A protein surface that mixes oily side chains with charged ones poses a chemical problem: a binder must shield the oily parts from water without crowding them or stranding a charge. Here that surface belongs to ScpB, a subunit of the bacterial SMC-Scp complex, and its partner is a 66-residue minibinder. All structures and binding effects described here are computed, and none has been tested by experiment.

Target sequence: MLTTTIEAVLFAAAKPIKLSDLRKHLDLSEEVVREAIDDMVRRFNVDRSGIHLMEQNGAVQLVSNASVGEEAAKFLRVEASGPLTRPSLETLTIIAYRGPITKPEIEIIRGVNCSLILRNLLIRGFILEEQDKERLQPVYCVSHEFLQAIGVNRLDALPDYESFRTNEKITELLSREPEGEI

Starting binder: SRLEKILAVLRAFGFTIDEASVERSSADVIREDDDEKDPSFVGRMLRALFAHMIRNANELLREAAQ

Predicted complex (target, then binder):
Amino acid sequence: MLTTTIEAVLFAAAKPIKLSDLRKHLDLSEEVVREAIDDMVRRFNVDRSGIHLMEQNGAVQLVSNASVGEEAAKFLRVEASGPLTRPSLETLTIIAYRGPITKPEIEIIRGVNCSLILRNLLIRGFILEEQDKERLQPVYCVSHEFLQAIGVNRLDALPDYESFRTNEKITELLSREPEGEI
Amino acid sequence: SRLEKILAVLRAFGFTIDEASVERSSADVIREDDDEKDPSFVGRMLRALFAHMIRNANELLREAAQ
């Protein structure tokens, strides 16, 4: 019953959920949540499962099994064809010229949330998500496939790359972010 | 499959593909008159990228026709 509820929440959310939020919103003790997570790891994190449970930074998320992740991504790219919205094009362009870049940095430049946009760009294979050791959060860059499709083999071959990448106005916007204590 | 990748990217950017050339659709693609509202830096980056993509795709089409 309880593990079933937590599992359904993680499936429906399709994003990382903090363990503290599970406790709070489901009115559960830390011990009960931990037991449910451990049970899910035992059931899902096996080679034959297409779904694995990932725990990182106090949050959990259902993800595809890494051994078949490329096949799943390929299938999803077929379904996610067609024109991008202007906000999606702007986001992709920011990532091309200013990548590697974090989601908060993109949002500062655009002034709006881009979570769904980033997910769709990832599904289409236009961008990649990588861990940044210093920031402890993902960074985004355009994929090699995207660069090939537009006829360039290096990022600095993009039109006006240096001018757009070193723009003082954008650099000022990004420098306004409060730095953490570290 | 390189042509397929190029076409997928062009379609994502809202271009239509004509037998003789790649052309921008008149739909919600970036247009010159949108710049009259004090065009953003991001809009300028996007236009530079669009122009490059059109040139690259038209060059590939000309090469394929030979």
């Amino acid at each position: 019953m309880l593990t079933t509820t937590i599992e359904a929440v993680l499936f429906a959310a399709a994003k990382p959920i903090k363990l503290s939020d599970l406790r709070k919103h489901l009115d559960l003790s830390e011990e009960v949540v931990r037991e449910a997570i451990d049970d899910m790891v035992r059931r899902f994190n096996v080679d034959r499962s297409g779904i694995h449970l990932m725990e990182q930074n106090g949050a959990v998320q259902l993800v595809s099994n890494a051994s078949v992740g490329e096949e799943a991504a390929k299938f999803l790219r077929v379904e996610a064809s067609g024109p991008l919205t202007r906000p999606s094009l702007e986001t992709l362009t920011i990532i091309a010229y200013r990548g590697p870049i974090t989601k908060p940095e993109i949002e500062i430049i655009r002034g709006v949330n881009c979570s769904l946009i980033l997910r769709n760009l990832l599904i289409r294979g236009f961008i990649l998500e990588e861990q940044d050791k210093e920031r402890l959060q993902p960074v985004y860059c355009v994929s090699h496939e995207f660069l090939q499709a537009i006829g360039v083999n290096r990022l600095d071959a993009l039109p006006d790359y240096e001018s757009f990448r070193t723009n003082e106005k954008i650099t000022e916007l990004l420098s306004r972010e409060p730095e953490g204590e570290i | 499959s390189r042509l397929e990748k190029i076409l997928a990217v062009l379609r994502a950017f809202g271009f239509t593909i004509d037998e003789a050339s790649v052309e921008r659709s008149s739909a919600d693609v970036i247009r010159e008159d949108d710049d009259e509202k004090d065009p953003s830096f991001v809009g300028r980056m996007l236009r530079a990228l669009f122009a490059h993509m059109i040139r690259n795709a038209n060059e590939l089409l000309r090469e394929a026709a030979q």

The binder meets ScpB mainly through helices 1 and 3. Each step mutates the running best, initially the starting binder, and is compared with it.

## Step 1: V9W/F13Y/A48V/N56E

In helix 1, V9 touches target F126, F146 and A149, and F13 touches target L89, L92 and F146. In helix 3, A48 meets target P159 and F164, while N56 grazes target A149 to G151. What does V9W/F13Y/A48V/N56E do?

It brings a large predicted loss, and the complex cannot be modeled reliably. Added bulk and polarity may suit these oily contacts poorly, but no single mutation can be blamed.

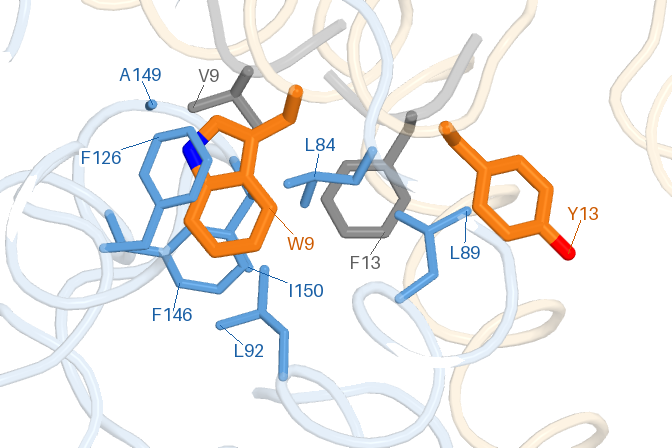
V9W and F13Y overlaid on the earlier pose near target L89, F126 and F146, with old side chains gray, new ones orange and target residues blue. These views use one predicted model apiece and draw its polar contacts as dashes; a bond that most other predictions lack is treated as absent in the text.

## Step 2: K5F/G14I/F41S/M53L

Binder K5 skims target E145 and A149, and loop residue G14 skims target P83. On helix 3, F41 rests against target F164, N167 and I170, and M53 against target I150. How does K5F/G14I/F41S/M53L fare?

Predicted binding is greatly reduced, with no dependable placement of the binder. Losing the ring at 41 is one plausible cause among the four changes.

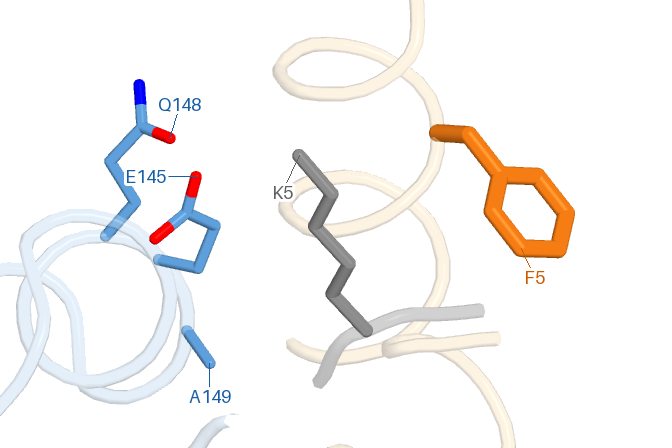
K5F overlaid on the earlier pose, beside target E145, Q148 and A149.

## Step 3: M45A

M45 reaches from helix 3 to target I94, Y97 and F164. What happens when M45A shortens it to a methyl group?

The mutation is predicted to diminish binding. Alanine keeps target Y97 and F164 but loses I94. Binder L49 gains contact with target T93, Y97 and P159, apparently too little to compensate in this design.

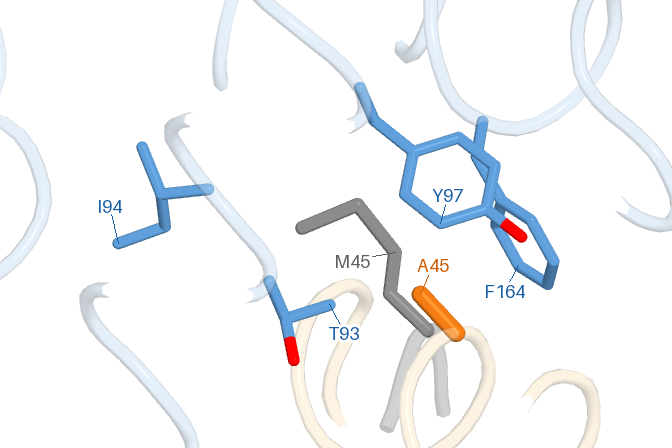
M45A among target T93, I94, Y97 and F164.

## Step 4: A12I/F13Y/D34Q/M45W

Binder A12 touches target L84 and F126 and shares a backbone hydrogen bond with that leucine, while loop residue D34 brushes target R86. F13 lies against target L89, L92 and F146, and M45 against target I94, Y97 and F164. What follows from A12I/F13Y/D34Q/M45W?

This variant is expected to be a much weaker binder, and no trustworthy complex emerges. It shares F13Y with step 1, which hints that a hydroxyl is unwelcome there without establishing it.

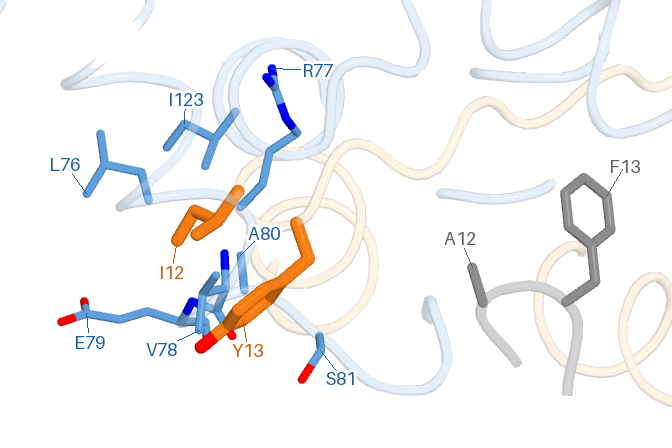
F13Y and A12I overlaid on the earlier pose, with target L76 through S81 and I123.

## Step 5: M45W

What if M45W alone puts a rigid indole where flexible methionine meets target I94, Y97 and F164?

The result is a predicted loss. Tryptophan keeps those partners and adds target T93, R98 and I170. However, binder F41 loses target F164, and binder D38 comes near the like-charged target E90. The large ring probably gains its contacts at its neighbors' expense.

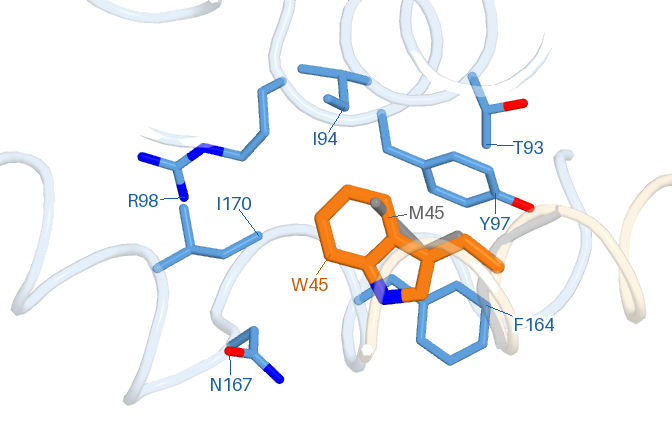
M45W with target I94, Y97, R98, F164 and I170.

## Step 6: L46A

L46, on helix 3, leans on target L89. How does the design respond when L46A trims it?

Predicted binding is sharply reduced. No reliable bound arrangement remains to inspect, but a methyl group is probably too small to cover this part of the target helix.

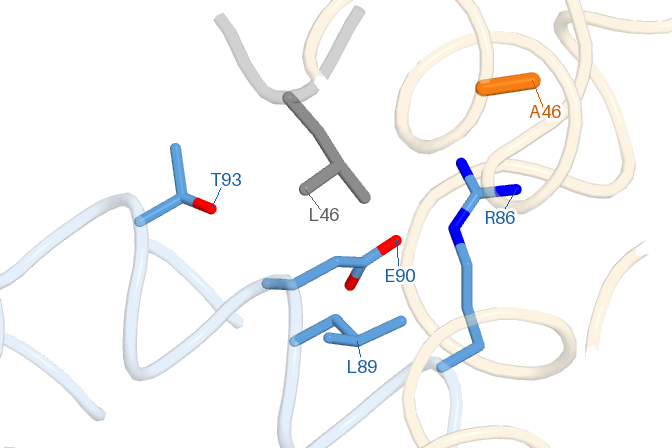
L46A overlaid on the earlier pose, near target R86, L89, E90 and T93.

## Step 7: N56Y

Farther along helix 3, N56 makes only glancing contact with target A149, I150 and G151. What comes of exchanging its amide for an aromatic ring in N56Y?

The mutation is predicted to boost binding greatly, and this variant becomes the running best. Y56 lies against target I150 and G151. In helix 1, K5 gains target A149 and I6 gains target I150, while V9 loses its hold on target F126 and A149. Glycine leaves its backbone accessible, so a flat ring likely covers it and the adjacent isoleucine better than a short polar group can.

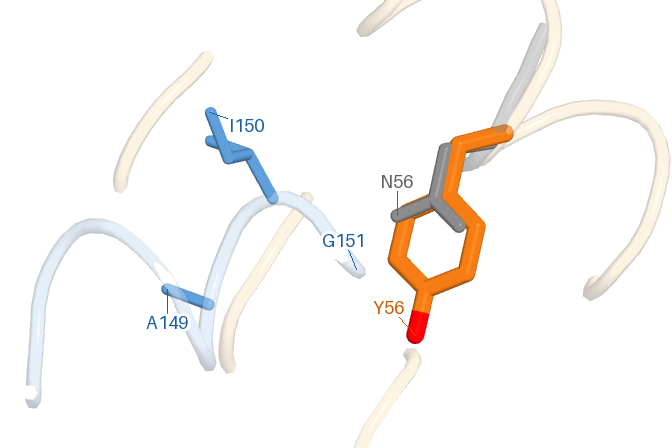
N56Y beside target A149, I150 and G151.

## Step 8: I6A/P39Y/L49I/Y56A

Binder I6 and Y56 now share target I150. Loop residue P39 grazes target K169, and L49 sits loosely by a patch including target T93, Y97 and P159. Where does I6A/P39Y/L49I/Y56A lead?

It leads to a large predicted loss, with the binder's position uncertain. The two alanines may uncover target I150, though the other mutations could also contribute.

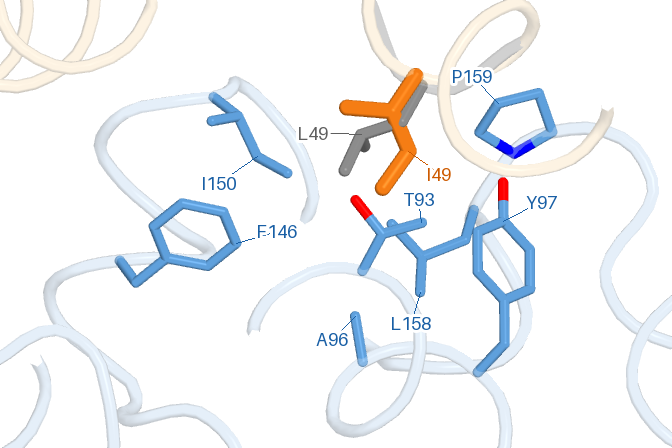
L49I with target T93, Y97, F146, I150 and P159.

## Step 9: K5P/V42A/M45A/M53L

Binder K5 touches target A149, V42 touches target E90 and I94, M45 now meets target Y97 and F164, and M53 meets target I150. What is the effect of K5P/V42A/M45A/M53L?

Predicted binding is reduced. P5 only skims target A149, while the other three positions keep their partners and binder H52 loses target V152. Proline may strain helix 1, and the alanines probably bury less surface even with the same neighbors.

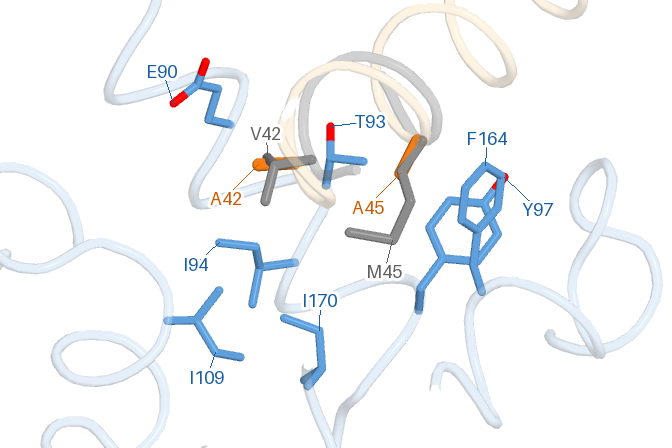
M45A and V42A near target E90, I94, Y97 and F164.

## Step 10: A48Y

The methyl group of binder A48 faces target P159 and F164. How does a tyrosine fare there in A48Y?

A much weaker binder is expected. Y48 keeps both partners and adds target D160, but contacts shift elsewhere. Binder V9 and L49 gain some, while K5, I6 and H52 lose target A149, I150 and V152, respectively. The ring may act as a wedge where helix 3 needs to sit close.

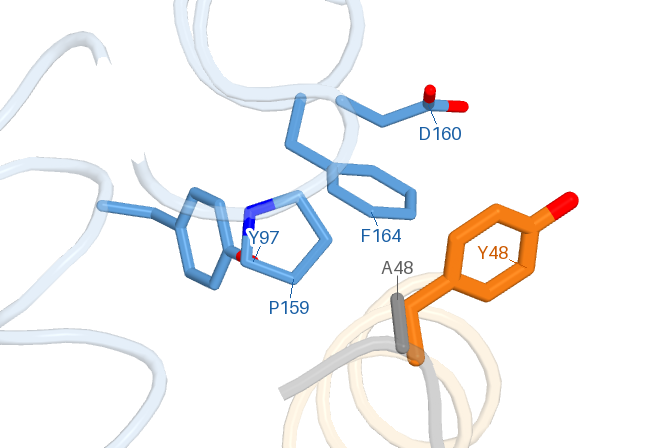
A48Y with target Y97, P159, D160 and F164.

## Step 11: S25G/F41W/M45A/L61A

Binder F41 contacts target F164, N167 and I170, and M45 contacts target Y97 and F164. Neither S25 in a loop nor L61 in helix 3 steadily touches ScpB. What does S25G/F41W/M45A/L61A yield?

It yields a predicted gain, and all four mutations join N56Y in the running best. W41 keeps the old partners, adds target I94, Y97 and R98, and hydrogen bonds to the backbone of target F164. A45 retains methionine's partners, and G25 and A61 stay off the interface.

Tryptophan offers a broader face and an NH donor that phenylalanine lacks. Since M45A alone is unfavorable in step 3, W41 may compensate for it or use the room it leaves, although this step cannot assign credit.

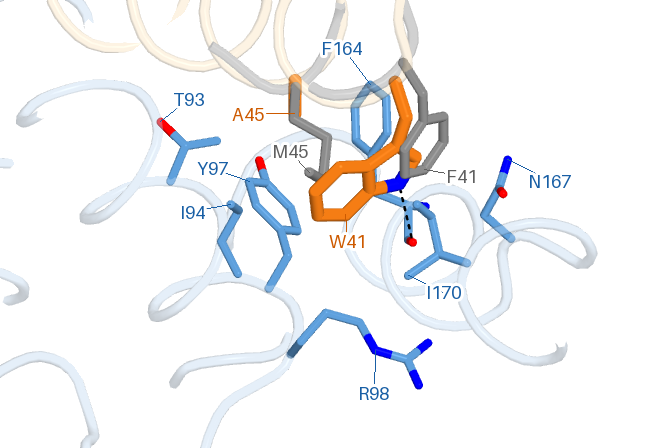
F41W and M45A among target I94, Y97, R98, F164, N167 and I170.

## Step 12: V9K/A48I/L49I/Y56N

Binder V9 now only brushes target F146, A149 and I150. A48 meets target P159 and F164, L49 meets target T93, Y97 and P159, and Y56 covers target I150 and G151. How does V9K/A48I/L49I/Y56N compare?

The set is predicted to diminish binding greatly. K9 touches target A149 and I48 keeps its partners, but I49 holds only target Y97 and N56 scarcely reaches ScpB. Binder H52 also loses its hydrogen bond to target I150. Given step 7, removing the tyrosine likely explains part of the loss.

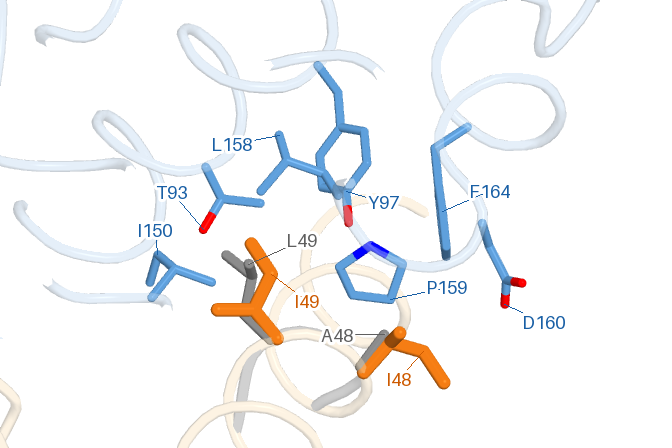
L49I and A48I near target T93, Y97, P159 and F164.

## Step 13: L46V

In the running best, L46 lies against target R86 and L89. What does the shorter, branched side chain of L46V do?

Predicted binding is essentially unchanged, and the running best keeps leucine. Valine touches target E90 and T93 instead, while binder F13 gains target L84 and binder D38 loses its salt bridge to target R86. Unlike alanine in step 6, valine seems large enough to provide alternative packing.

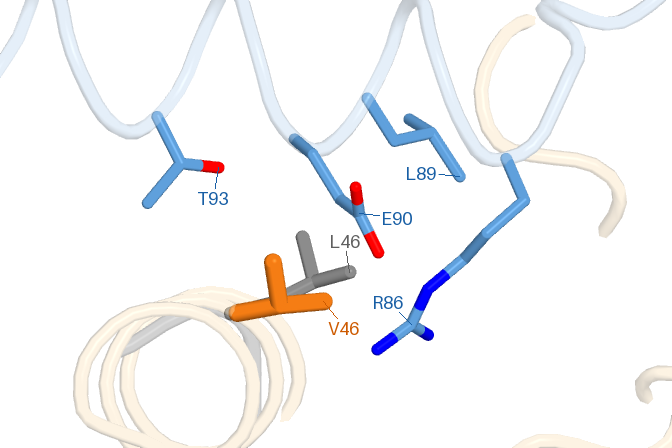
L46V with target R86, L89, E90 and T93.

## Step 14: A45I

Binder A45 touches target Y97 and F164, one helical turn from W41. Does the extra bulk of A45I matter?

It leaves predicted binding about the same, so alanine stays. I45 adds target T93, but binder W41 loses target Y97. The two positions appear to share space, with one's gain offsetting the other's loss.

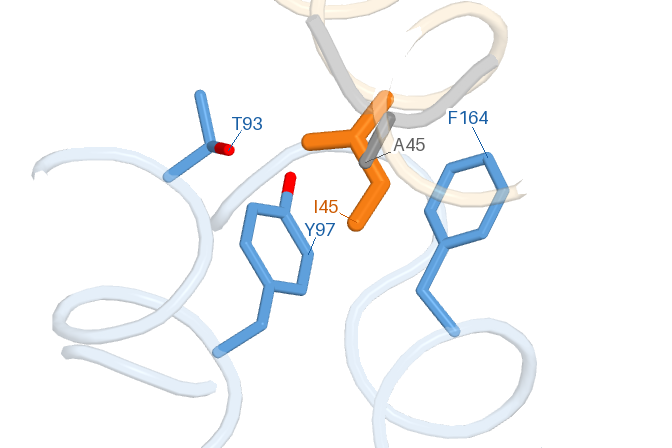
A45I beside target T93, Y97 and F164.

## Step 15: K5P/I6L/T16E/W41F

Binder K5 and I6 touch target A149 and I150, respectively, and loop residue T16 has no steady partner. W41 bridges target I94, Y97 and R98 to F164, N167 and I170. What results from K5P/I6L/T16E/W41F?

The variant is expected to be a weaker binder. P5 and L6 keep their contacts and E16 makes none, but F41 gives up target I94, Y97 and R98 along with the hydrogen bond. This supports a role for the indole, though proline in helix 1 may also cost something.

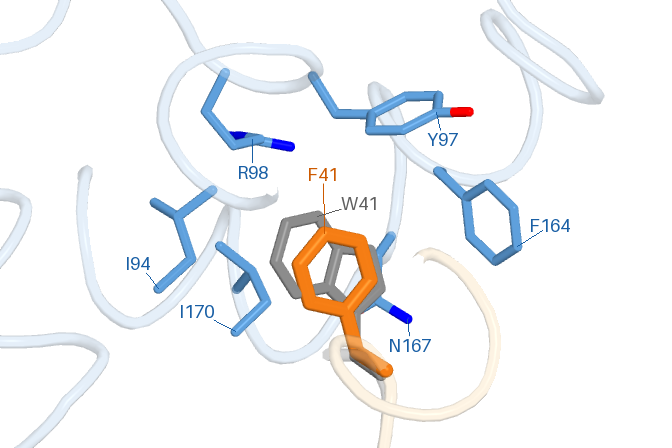
W41F with target I94, Y97, R98 and F164.

## Step 16: F13W/R31T/W41L/H52L

Binder H52 hydrogen bonds to the backbone of target I150 and touches target V152 and P159. F13 sits against target L89, L92 and F146, loop residue R31 lies near the like-charged target R86, and W41 covers the patch around target F164. How does F13W/R31T/W41L/H52L turn out?

The predicted loss is large, and no convincing complex forms. Leucine side chains cannot supply either hydrogen bond, which may outweigh any relief of charge repulsion. Crowding at 13 is also possible.

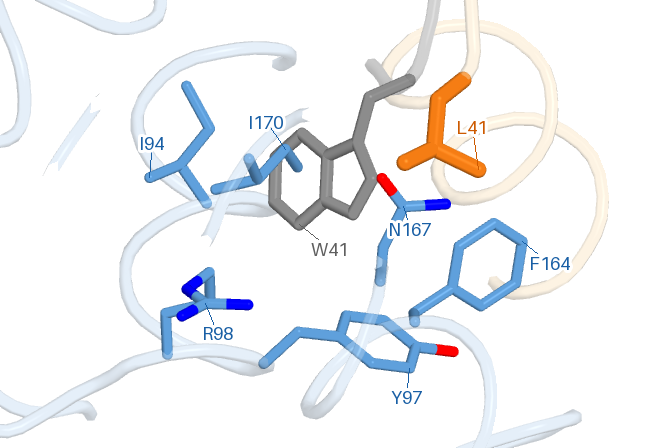
W41L among target I94, Y97, F164 and I170.

## Step 17: K5F/W41M/A48F/H52I

Binder K5 meets target A149, and A48 meets target P159 and F164. W41 and H52 bond to the target backbone at F164 and I150. What happens with the uniformly hydrophobic replacements K5F/W41M/A48F/H52I?

Predicted binding is severely reduced, and the new contacts cannot be read with confidence. Likely causes are the missing hydrogen bonding groups and another ring at 48, echoing step 10.

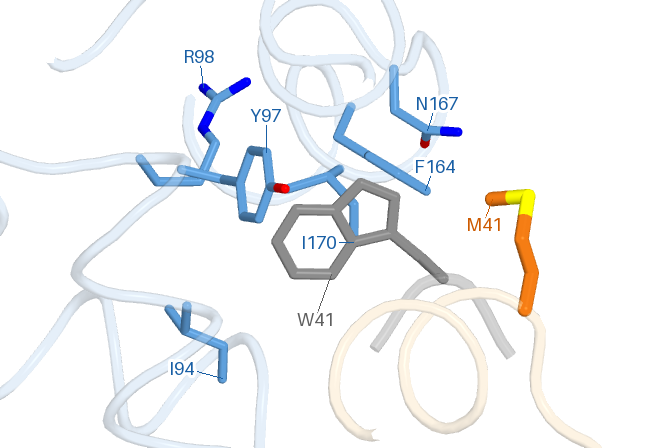
W41M overlaid on the earlier pose, near target I94, Y97, F164 and I170.

## Step 18: A12T/F13V/D38P/A45V

Binder A12 bonds to the backbone of target L84 and touches target F126, while F13 contacts target L89, L92 and F146. Loop residue D38 pairs with target R86 near target E90, and A45 meets target Y97 and F164. What does A12T/F13V/D38P/A45V bring?

It brings a large predicted loss. T12 keeps the backbone bond and V45 adds target T93, but V13 reaches only target L89 and P38 has no steady contact. The missing ring and salt bridge are plausible causes that cannot be separated here.

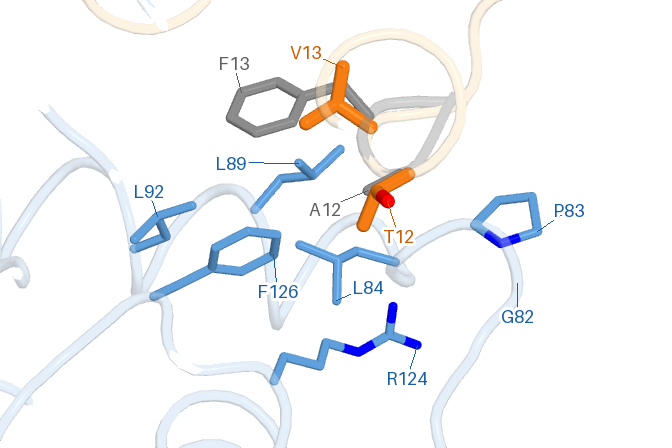
A12T and F13V with target L84, L89, L92 and F126.

## The overall best

The best design is that of step 11, carrying S25G/F41W/M45A/N56Y/L61A. It is expected to be a much stronger binder than the start.

Final binder: SRLEKILAVLRAFGFTIDEASVERGSADVIREDDDEKDPSWVGRALRALFAHMIRYANELAREAAQ

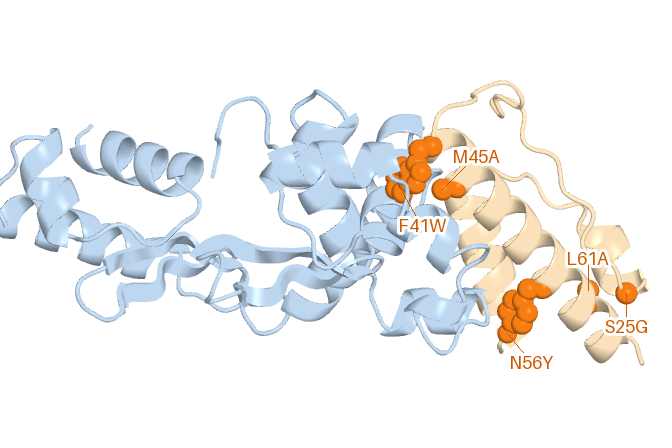
The whole final complex, with the target pale blue, the binder pale orange and side chains that differ from the start as orange spheres.

## What ScpB wants from a binder

The predictions favor a largely hydrophobic face on helix 3 with an aromatic residue at each end. Tyrosine at 56, over target I150 and G151, has the clearest support. Tryptophan at 41 spans the patch from target I94 to F164 and bonds to its backbone, although its evidence comes only from combined mutations.

Between them, the models favor a small residue at 48, leucine or valine at 46, and alanine or isoleucine at 45 when W41 is present. They are also consistent with keeping binder L49 against target T93, Y97 and P159, and H52 bonded to target I150. On helix 1, the best design retains F13 against target L89, L92 and F146, and the backbone bond from A12 to target L84.

The predictions argue against alanine at 46 and large rings at 45 or 48. A side chain that touches more of ScpB can still diminish predicted binding, probably by disturbing the contacts around it.